# Building a Binder for a Thioesterase Strand

In one strand of this target, a single aspartate sits among mostly greasy neighbours. It puts a negative charge where a binder would otherwise meet mainly hydrophobic surface, so a partner must satisfy both kinds of chemistry at once. The target is a thioesterase from Hydrocarboniphaga effusa, possibly one domain of it; thioesterases cleave thioester bonds. The binder is a minibinder of 78 residues.

All structures and binding effects described here are computed, not measured at the bench, and whether any of these designs really binds is unknown.

Target sequence: MLSLVAEARSRYFASLGYDEDAVEGLATTITDVLWLYKAEAFHGDVLSVEMVADDYNKYGFDLLYRMTRKSDGREIGRGKHGIVFIDLQQRKVARVPPQFRVKADALGN

Starting binder sequence: MKKEEDYIDFKIVQTGEDMYVIKLESKEGEKIVLIVYPFEFIKSEEDILKRLVKTLSEVLGEPFEVEKNSDGTYKLIQ

The predicted pose of the binder on its target:
Amino acid sequence: MLSLVAEARSRYFASLGYDEDAVEGLATTITDVLWLYKAEAFHGDVLSVEMVADDYNKYGFDLLYRMTRKSDGREIGRGKHGIVFIDLQQRKVARVPPQFRVKADALGN
Amino acid sequence: MKKEEDYIDFKIVQTGEDMYVIKLESKEGEKIVLIVYPFEFIKSEEDILKRLVKTLSEVLGEPFEVEKNSDGTYKLIQ
Repeated sequence: MLSLVAEARSRYFASLGYDEDAVEGLATTITDVLWLYKAEAFHGDVLSVEMVADDYNKYGFDLLYRMTRKSDGREIGRGKHGIVFIDLQQRKVARVPPQFRVKADALGN
Repeated sequence: MKKEEDYIDFKIVQTGEDMYVIKLESKEGEKIVLIVYPFEFIKSEEDILKRLVKTLSEVLGEPFEVEKNSDGTYKLIQ
């Protein structure tokens, strides 16, 4: 389950043209993870993962997830990653890049 | 009105110096895990609890509050 969420997050950034470690010269990292377990998913299940970016602040945003099993529509879980931008050279939190925000807003309708 | 006993009382568990974990279980068996990695702006139990409440509201679509019990555990209230 969690590896599928990590894959979905990677695909979210890729859909904006980014590697999650190289967004306008910045890296990203996770500050917190919340997961609500609704049901178990097993090997071979086909899962749908919906994602929305929300709750932007100076340094990052939340990426929200909802996972369902396609075969029966069962909700597997819901979750969230708190994401911040990092300047790796300075080892400091950095502001959300304006270009990232523009691309994210254009996609997230 | 609201059900004050939807979730079993919980505590914040620090795992080493760089990770905090909250595990919630509802009386109906629903499980939630919050993991927080300490960062320059997340340093106290109050910060972690505020993040828990905020995130639960985002994910579940309902408001939540937290009360501290005399024994150091916390109660989640809707």

The aspartate is target D32. Both chains have residues with the same numbers, so each is labelled by its owner. In the starting model, binder strand 3 lies along the target strand holding D32, with backbone hydrogen bonds from binder K31, V33, I35 and Y37. Binder helix 1 lies nearby. Its R51 forms a salt bridge with target D32, its K54 pairs with target D55 and D62, and its T55, L56 and V59 pack on target L34. Between strand and helix, a loop places binder F39 against target V84, I86 and V93.

Each round starts from the best-predicted design so far, the parent sequence.

## 1. V33M + E58K

This round joins a strand 3 mutation, V33M, to a helix 1 mutation, E58K. Predicted affinity stays level, and the parent sequence is kept. Binder V33 bonds through its backbone to target W35 and packs on target Y37; M33 keeps the bond but loses the packing. Binder E58 sits near target D55 and D62, like charges that should repel, whereas K58 forms salt bridges with target D54 and D55 and packs on L64. Binder K54, however, loses its salt bridge with target D62. The new attraction may be offset by these losses, but the paired mutations can't be judged separately.

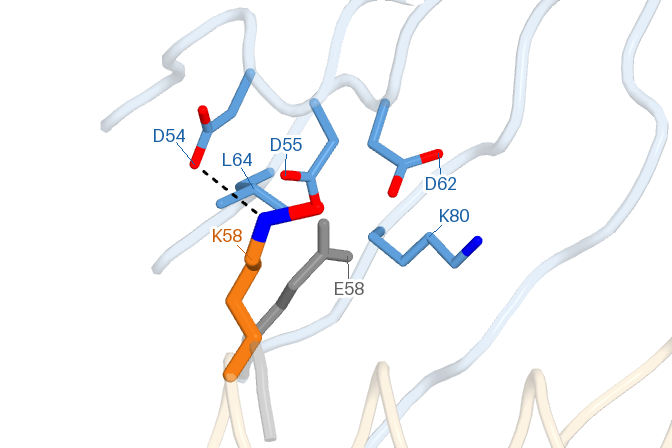
Close-up of E58K with target D54, D55, D62, L64 and K80; the old side chain is gray, the new one orange and the target's residues blue. Each close-up shows one of several predicted models, with close polar atoms joined by dashes; the description keeps to bonds found in a majority of the models.

## 2. V36I

At the end of binder strand 3, V36 becomes isoleucine. The mutation is predicted to be harmless, no more, so the parent sequence stands. V36 packs on target D32, while I36 only skims target T31 and D32. Nearby, binder F41 gains packing on target V84 as F39 loses it. Both side chains are greasy and close in size, which probably explains the small effect.

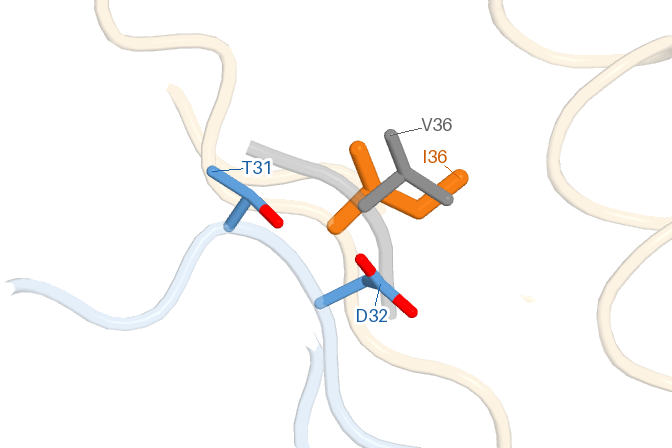
Close-up of V36I with target T31 and D32.

## 3. F41V

This mutation trims an aromatic ring in the binder loop to a valine. The prediction shows no real difference, and F41 stays in the parent sequence. F41 touches target V84 and V93 only lightly; V41 keeps just a light touch on V93. Binder E40 gains a hydrogen bond to the backbone of target V93. With so little contact to lose, a smaller greasy side chain may cost little here.

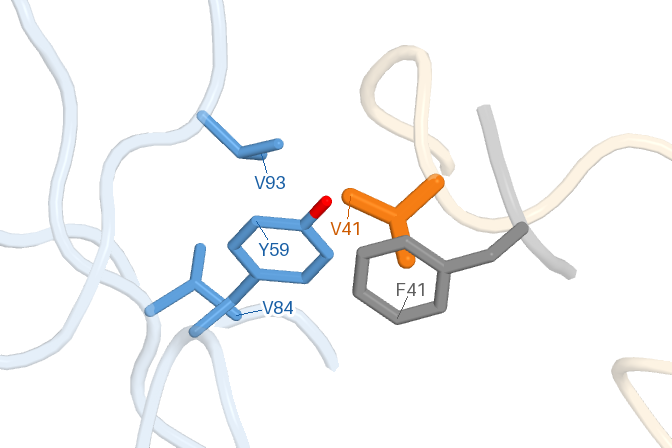
Close-up of F41V with target Y59, V84 and V93.

## 4. L56Q

In helix 1, binder L56 is replaced by glutamine. The variant comes out behind in the prediction, and the parent sequence keeps its leucine. L56 packs on target L34, one greasy side chain against another. For Q56, the model settles on no reliable placement, so its contacts can't be read. A likely reason for the fall is that a polar side chain is a poor partner for target L34.

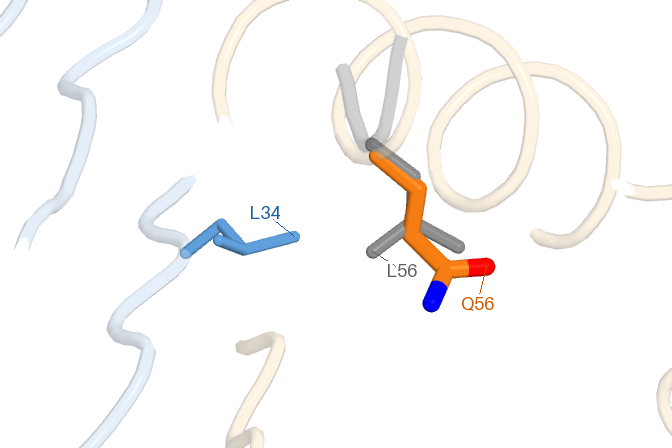
Close-up of L56Q with target L34.

## 5. Y37H

Y37, where binder strand 3 gives way to the loop, becomes histidine. Predicted affinity barely moves, and the parent sequence is unchanged. Y37 packs on target I30 and T31 and shares a backbone hydrogen bond with T31. H37 loses the packing but keeps the bond. That surviving backbone link may be why the smaller ring is tolerated.

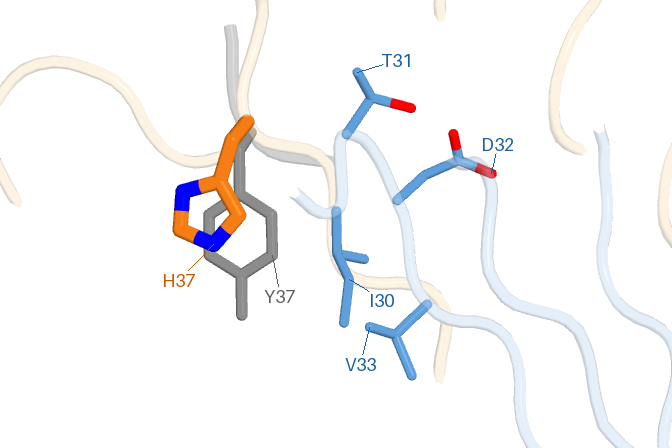
Close-up of Y37H with target I30, T31, D32 and V33.

## 6. L34P

This mutation puts a proline in the middle of binder strand 3. Predicted affinity falls steeply, and the parent sequence retains L34. Binder L34 packs on target L34, leucine to leucine. With P34, the model gives no trustworthy arrangement at the interface. Proline is a well-known breaker of strands, so the damage probably reaches beyond one lost contact.

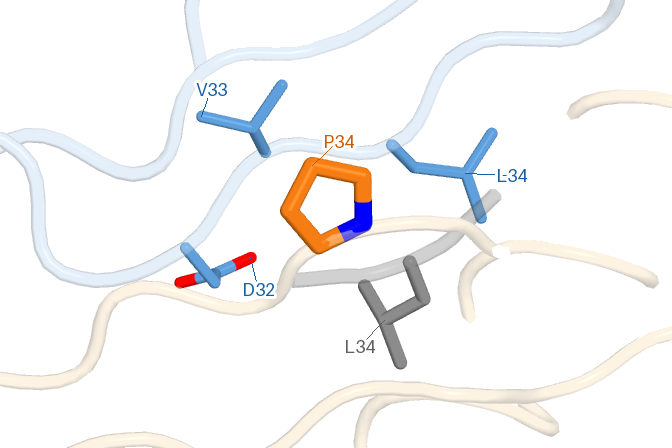
Close-up of L34P, with the variant laid onto the earlier design's pose and target D32, V33 and L34 drawn.

## 7. T55S

Binder T55, on helix 1, becomes serine, a loss of one methyl group. Predicted affinity rises sharply, and S55 enters the parent sequence. The direct contacts look the same before and after: packing on target L34 and K80, and a hydrogen bond to K80. Around it, binder E58 gains packing on target D62 and V59 on target G79 and K80, while K31 loses target Y37 and F39 loses V84. The smaller side chain may let the helix sit better, but the contacts don't fully account for so large a gain.

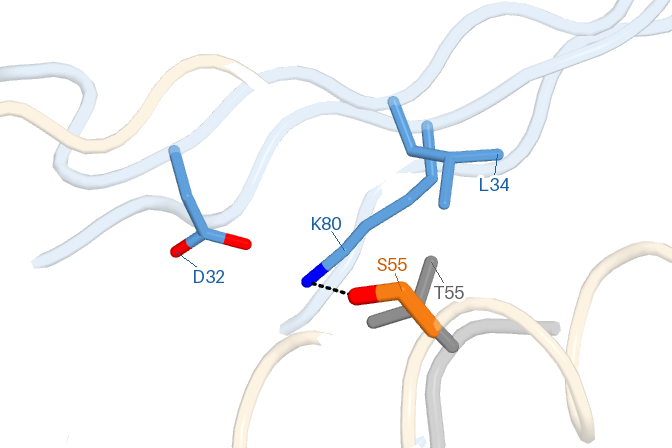
Close-up of T55S with target D32, L34 and K80.

## 8. V36S + V59Q

Two valines become polar here, V36S in strand 3 and V59Q in helix 1. The pair is expected to be a much weaker binder, and neither mutation is carried forward. Position 36 only grazes target T31 and D32, before and after. Binder V59 packs on target L34, R78, G79 and K80, with a backbone hydrogen bond to R78. Q59 keeps that bond and adds one from its side chain to the backbone of G79, but its packing shifts to target L36 and G79. Losing a greasy contact with target L34 may matter, though the shared change leaves the blame unassigned.

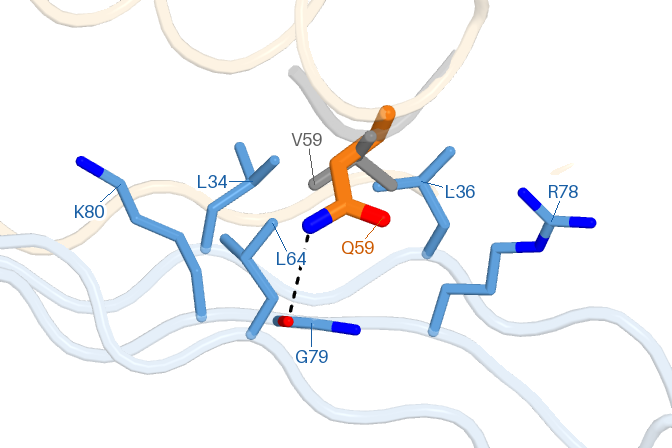
Close-up of V59Q with target L34, L36, L64, R78, G79 and K80.

## 9. K31H + L52Y

Strand 3 takes K31H while helix 1 takes L52Y. Together they are predicted to be very harmful, and the parent sequence stays put. Binder K31 shares a backbone hydrogen bond with target Y37, but H31 has no steady contact with the target. Binder L52 hardly meets target L34, while Y52 packs on it. Elsewhere, binder E30 loses both its packing on target L36 and its salt bridge with K38. The strand pairing seems to loosen at this end, but either mutation could be responsible.

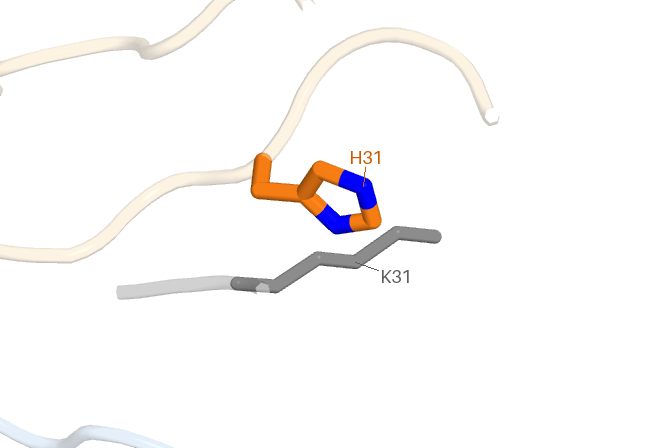
Close-up of K31H, with the old binder laid onto the new pose and no target residue close enough to be drawn.

## 10. L34Y + I35S

These mutations are neighbours in binder strand 3: L34Y and I35S. The double variant comes out ahead in the prediction and becomes the parent sequence. Where binder L34 packs only on target L34, Y34 packs on target D32, V33 and L34 and forms a hydrogen bond to D32. S35 keeps the backbone hydrogen bond with target V33 that I35 had. Tyrosine may suit this spot because it offers both an aromatic ring and a polar hydroxyl, although the share due to I35S is unknown.

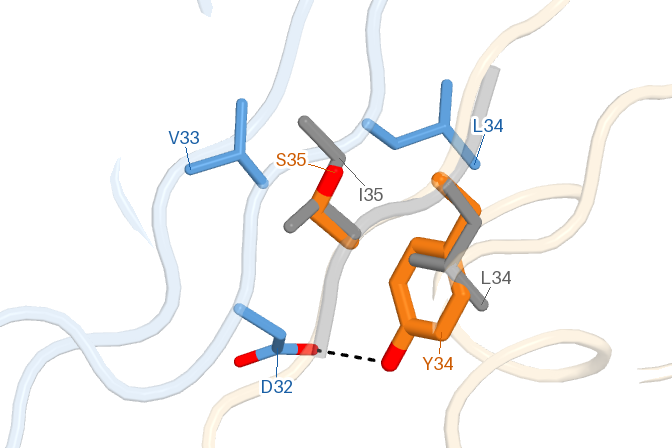
Close-up of L34Y and I35S with target D32, V33 and L34.

## 11. E45N

E45, in binder helix 1, becomes asparagine, losing its charge. Predicted affinity drops a long way, and the parent sequence keeps E45. Yet E45 has no steady contact with the target, and the N45 model is too uncertain to interpret. The interface therefore can't explain the result; an effect on the binder's own fold is possible but not shown.

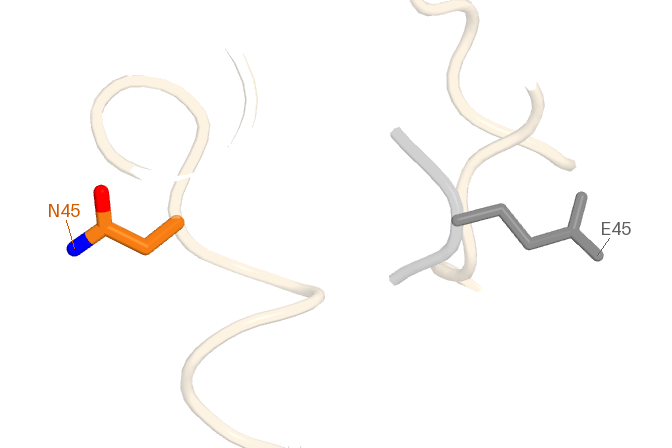
Close-up of E45N, with the variant laid onto the earlier design's pose and no target residue close enough to be drawn.

## 12. R51Q

Here binder R51, on helix 1, gives up its positive charge to become glutamine. The prediction calls it even, so R51 remains in the parent sequence. R51 forms a salt bridge with target D32 but lies near the like-charged K80. Q51 instead makes a hydrogen bond to D32 and packs on it. Losing the attraction to D32 and the repulsion from K80 together may roughly balance.

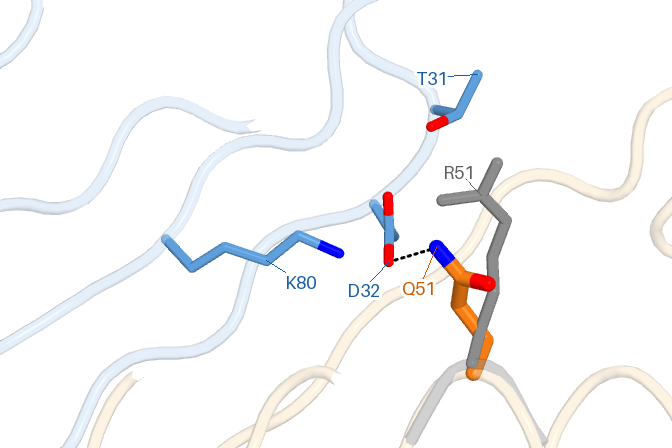
Close-up of R51Q with target T31, D32 and K80.

## 13. V13K

In binder strand 1, V13 becomes lysine. It is predicted to be neutral, and the parent sequence does not change. Neither side chain has a steady contact with the target, which fits the flat result. The one shift at the interface is binder F39 gaining packing on target V84.

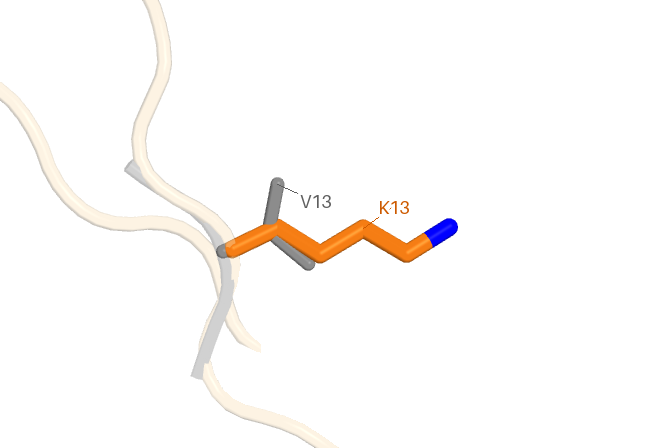
Close-up of V13K, with no target residue close enough to be drawn.

## 14. F41Y + S55Y

Two tyrosines arrive at once, F41Y in the loop and S55Y in helix 1. The variant is expected to be a weaker binder, and the parent sequence survives. Binder F41 packs on target T31, V84 and V93; Y41 keeps only V84. Binder S55 packs on target L34 and K80 and bonds to K80. Y55 touches far more, with hydrogen bonds to target D32, D62 and the backbone of G82. More contacts do not bring a better prediction; the large ring may crowd a place that suits serine, but F41Y could also contribute.

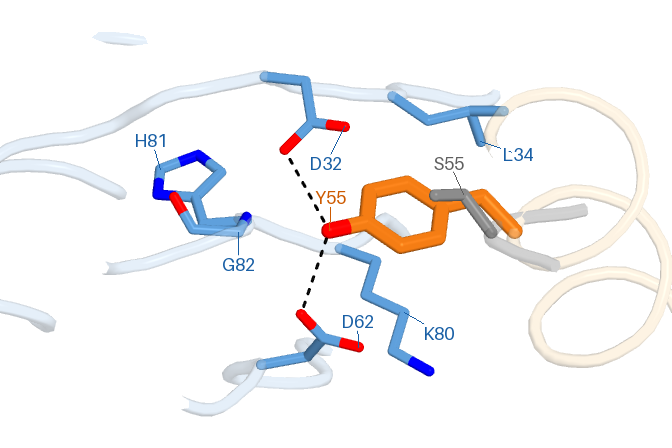
Close-up of S55Y with target D32, L34, D62, K80, H81 and G82.

## 15. V59Y + L60R

Neighbouring positions near the end of helix 1 change together: V59Y and L60R. Predicted affinity falls heavily, and both mutations are dropped. Binder V59 packs on target L34 and R78 and has a backbone hydrogen bond to R78. Y59 packs on target L34, L36 and R78, but that bond is gone. Binder L60 lightly touches target L36 and R78, whereas R60 has no steady contact. Tyrosine's bulk may be unwelcome, and so may a new positive charge near target R78; the pair can't tell us which.

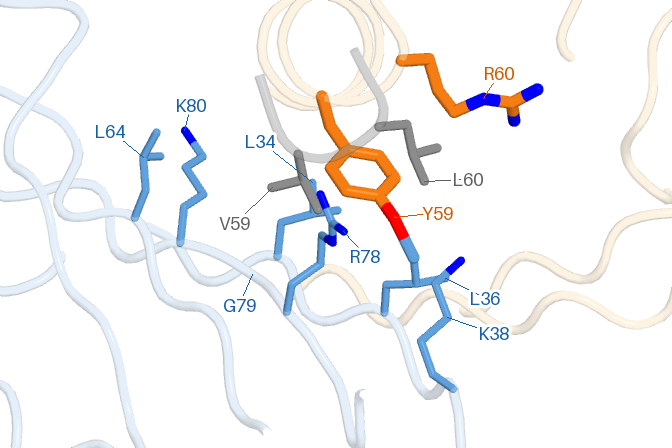
Close-up of V59Y and L60R with target L34, L36, K38, L64, R78, G79 and K80.

## 16. S55N

Position 55 of helix 1 changes alone, from serine to asparagine. The mutation is predicted to be harmful, and S55 stays in the parent sequence. N55 keeps the packing on target L34 and K80 and the hydrogen bond to K80, and adds one to D32. Binder E58 gains a salt bridge with target K80 but loses its packing on D62. The extra bond evidently doesn't pay in the prediction, perhaps because asparagine is bulkier than serine.

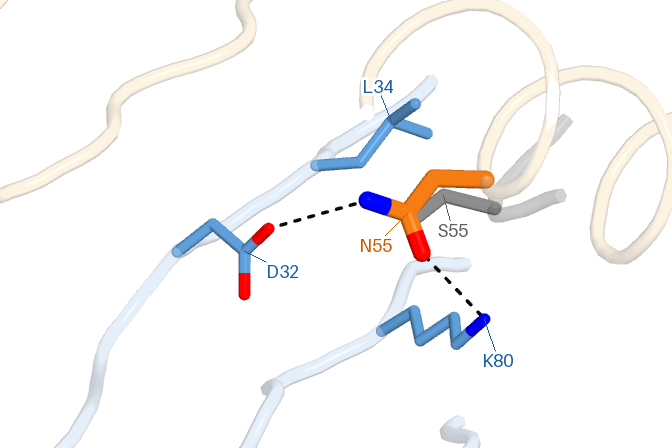
Close-up of S55N with target D32, L34 and K80.

## 17. F39N

In the binder loop, the aromatic F39 becomes a small, polar asparagine. Predicted affinity rises, and N39 joins the parent sequence. F39 packs on target T29, T31 and V93, while N39 keeps only T31. Binder Y37 gains packing on target I30 and V33, and I42 trades T31 for D32. Asparagine's polarity may suit target T31, but the contacts alone don't explain why losing greasy packing helps.

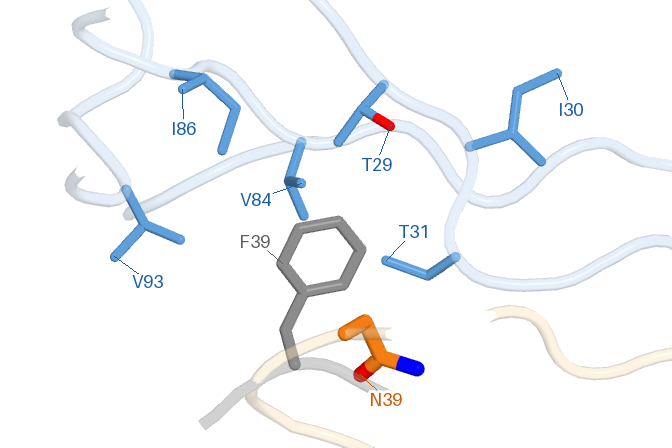
Close-up of F39N with target T29, I30, T31, V84, I86 and V93.

## 18. E30Y + V59A

Strand 3 takes E30Y and helix 1 takes V59A. The combination comes out behind in the prediction, leaving the parent sequence as it was. Binder E30 packs on target L36 and forms a salt bridge with K38; Y30 merely brushes L36, Y37 and K38. Binder V59 packs on target L34, R78, G79 and K80, and A59 loses all of that, keeping only the backbone hydrogen bond to R78. Alanine may be too small to fill the space, but the lost salt bridge could matter as well.

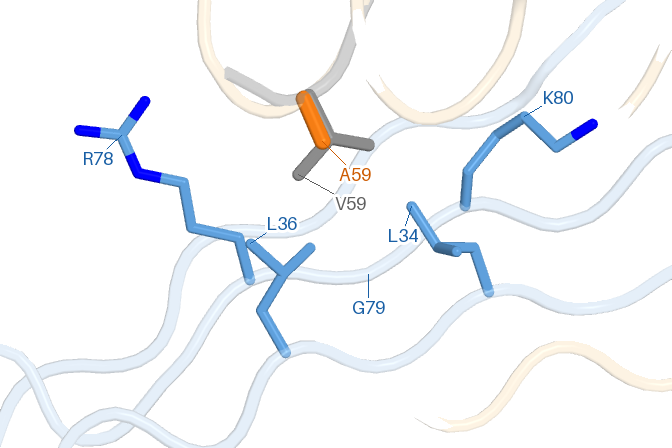
Close-up of V59A with target L34, L36, R78, G79 and K80.

## 19. K31R

At binder position 31 in strand 3, lysine gives way to arginine. Predicted affinity is essentially unchanged, and K31 is retained. Both residues share the backbone hydrogen bond with target Y37, and R31 also packs on it. Keeping the positive charge and the strand pairing probably makes this a quiet exchange.

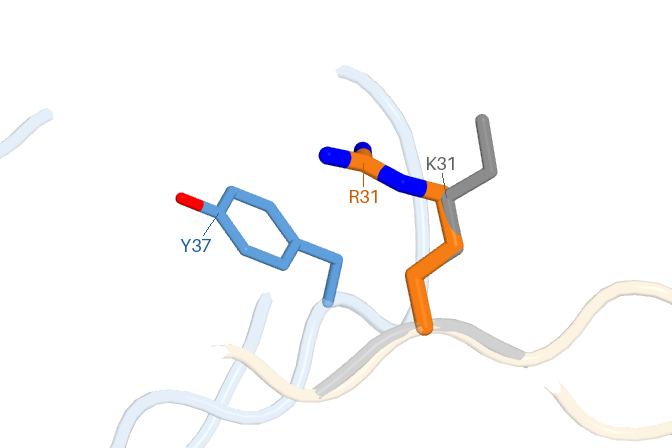
Close-up of K31R with target Y37.

## The final design

The best-predicted design is the parent sequence from round 17, carrying L34Y, I35S, F39N and T55S. It is predicted to be a far stronger binder than the starting design.

Final binder sequence: MKKEEDYIDFKIVQTGEDMYVIKLESKEGEKIVYSVYPNEFIKSEEDILKRLVKSLSEVLGEPFEVEKNSDGTYKLIQ

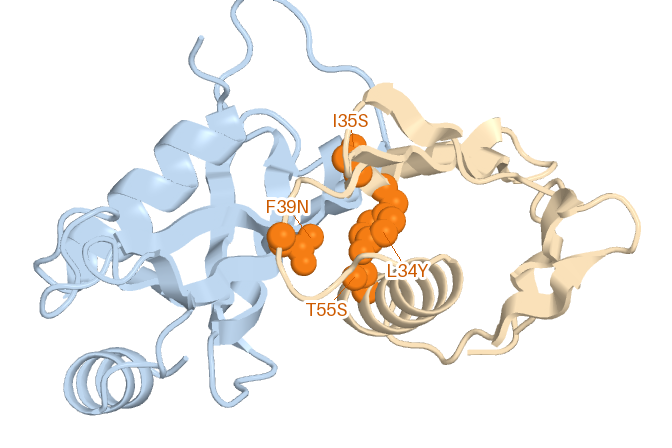
The whole final complex, with the target pale blue, the binder pale orange and the side chains that differ from the start shown as orange spheres.

## What this target wants from a binder

The predictions favor a binder strand paired with the target strand around D32, backed by a helix. Binder positions 31, 33, 35 and 37 carry the backbone pairing. Their side chains appear fairly free to vary while that pairing holds: K31R and Y37H are neutral, and V33M is tolerated alongside E58K. Proline within the strand is best avoided, given L34P.

At binder position 34, the predictions favor tyrosine, which meets both the charge of target D32 and the greasy L34, though its gain came together with I35S. Position 51 can answer D32 with either a charged arginine or a polar glutamine.

On the helix, position 56 calls for a greasy side chain against target L34. Position 55 favors a small one with a hydroxyl: serine is predicted to be better than threonine and asparagine, and the tyrosine variant also falls, though in company with F41Y. Position 59 seems to want a medium-sized, greasy residue such as valine; glutamine, tyrosine and alanine all appear in weaker predictions, but always beside another mutation.

In the loop, position 39 favors polar asparagine over phenylalanine, and position 41 tolerates valine. Finally, E45 deserves to be left alone even though it has no steady target contact. Counting contacts is not enough, as S55N shows: it adds a hydrogen bond, yet its predicted affinity falls.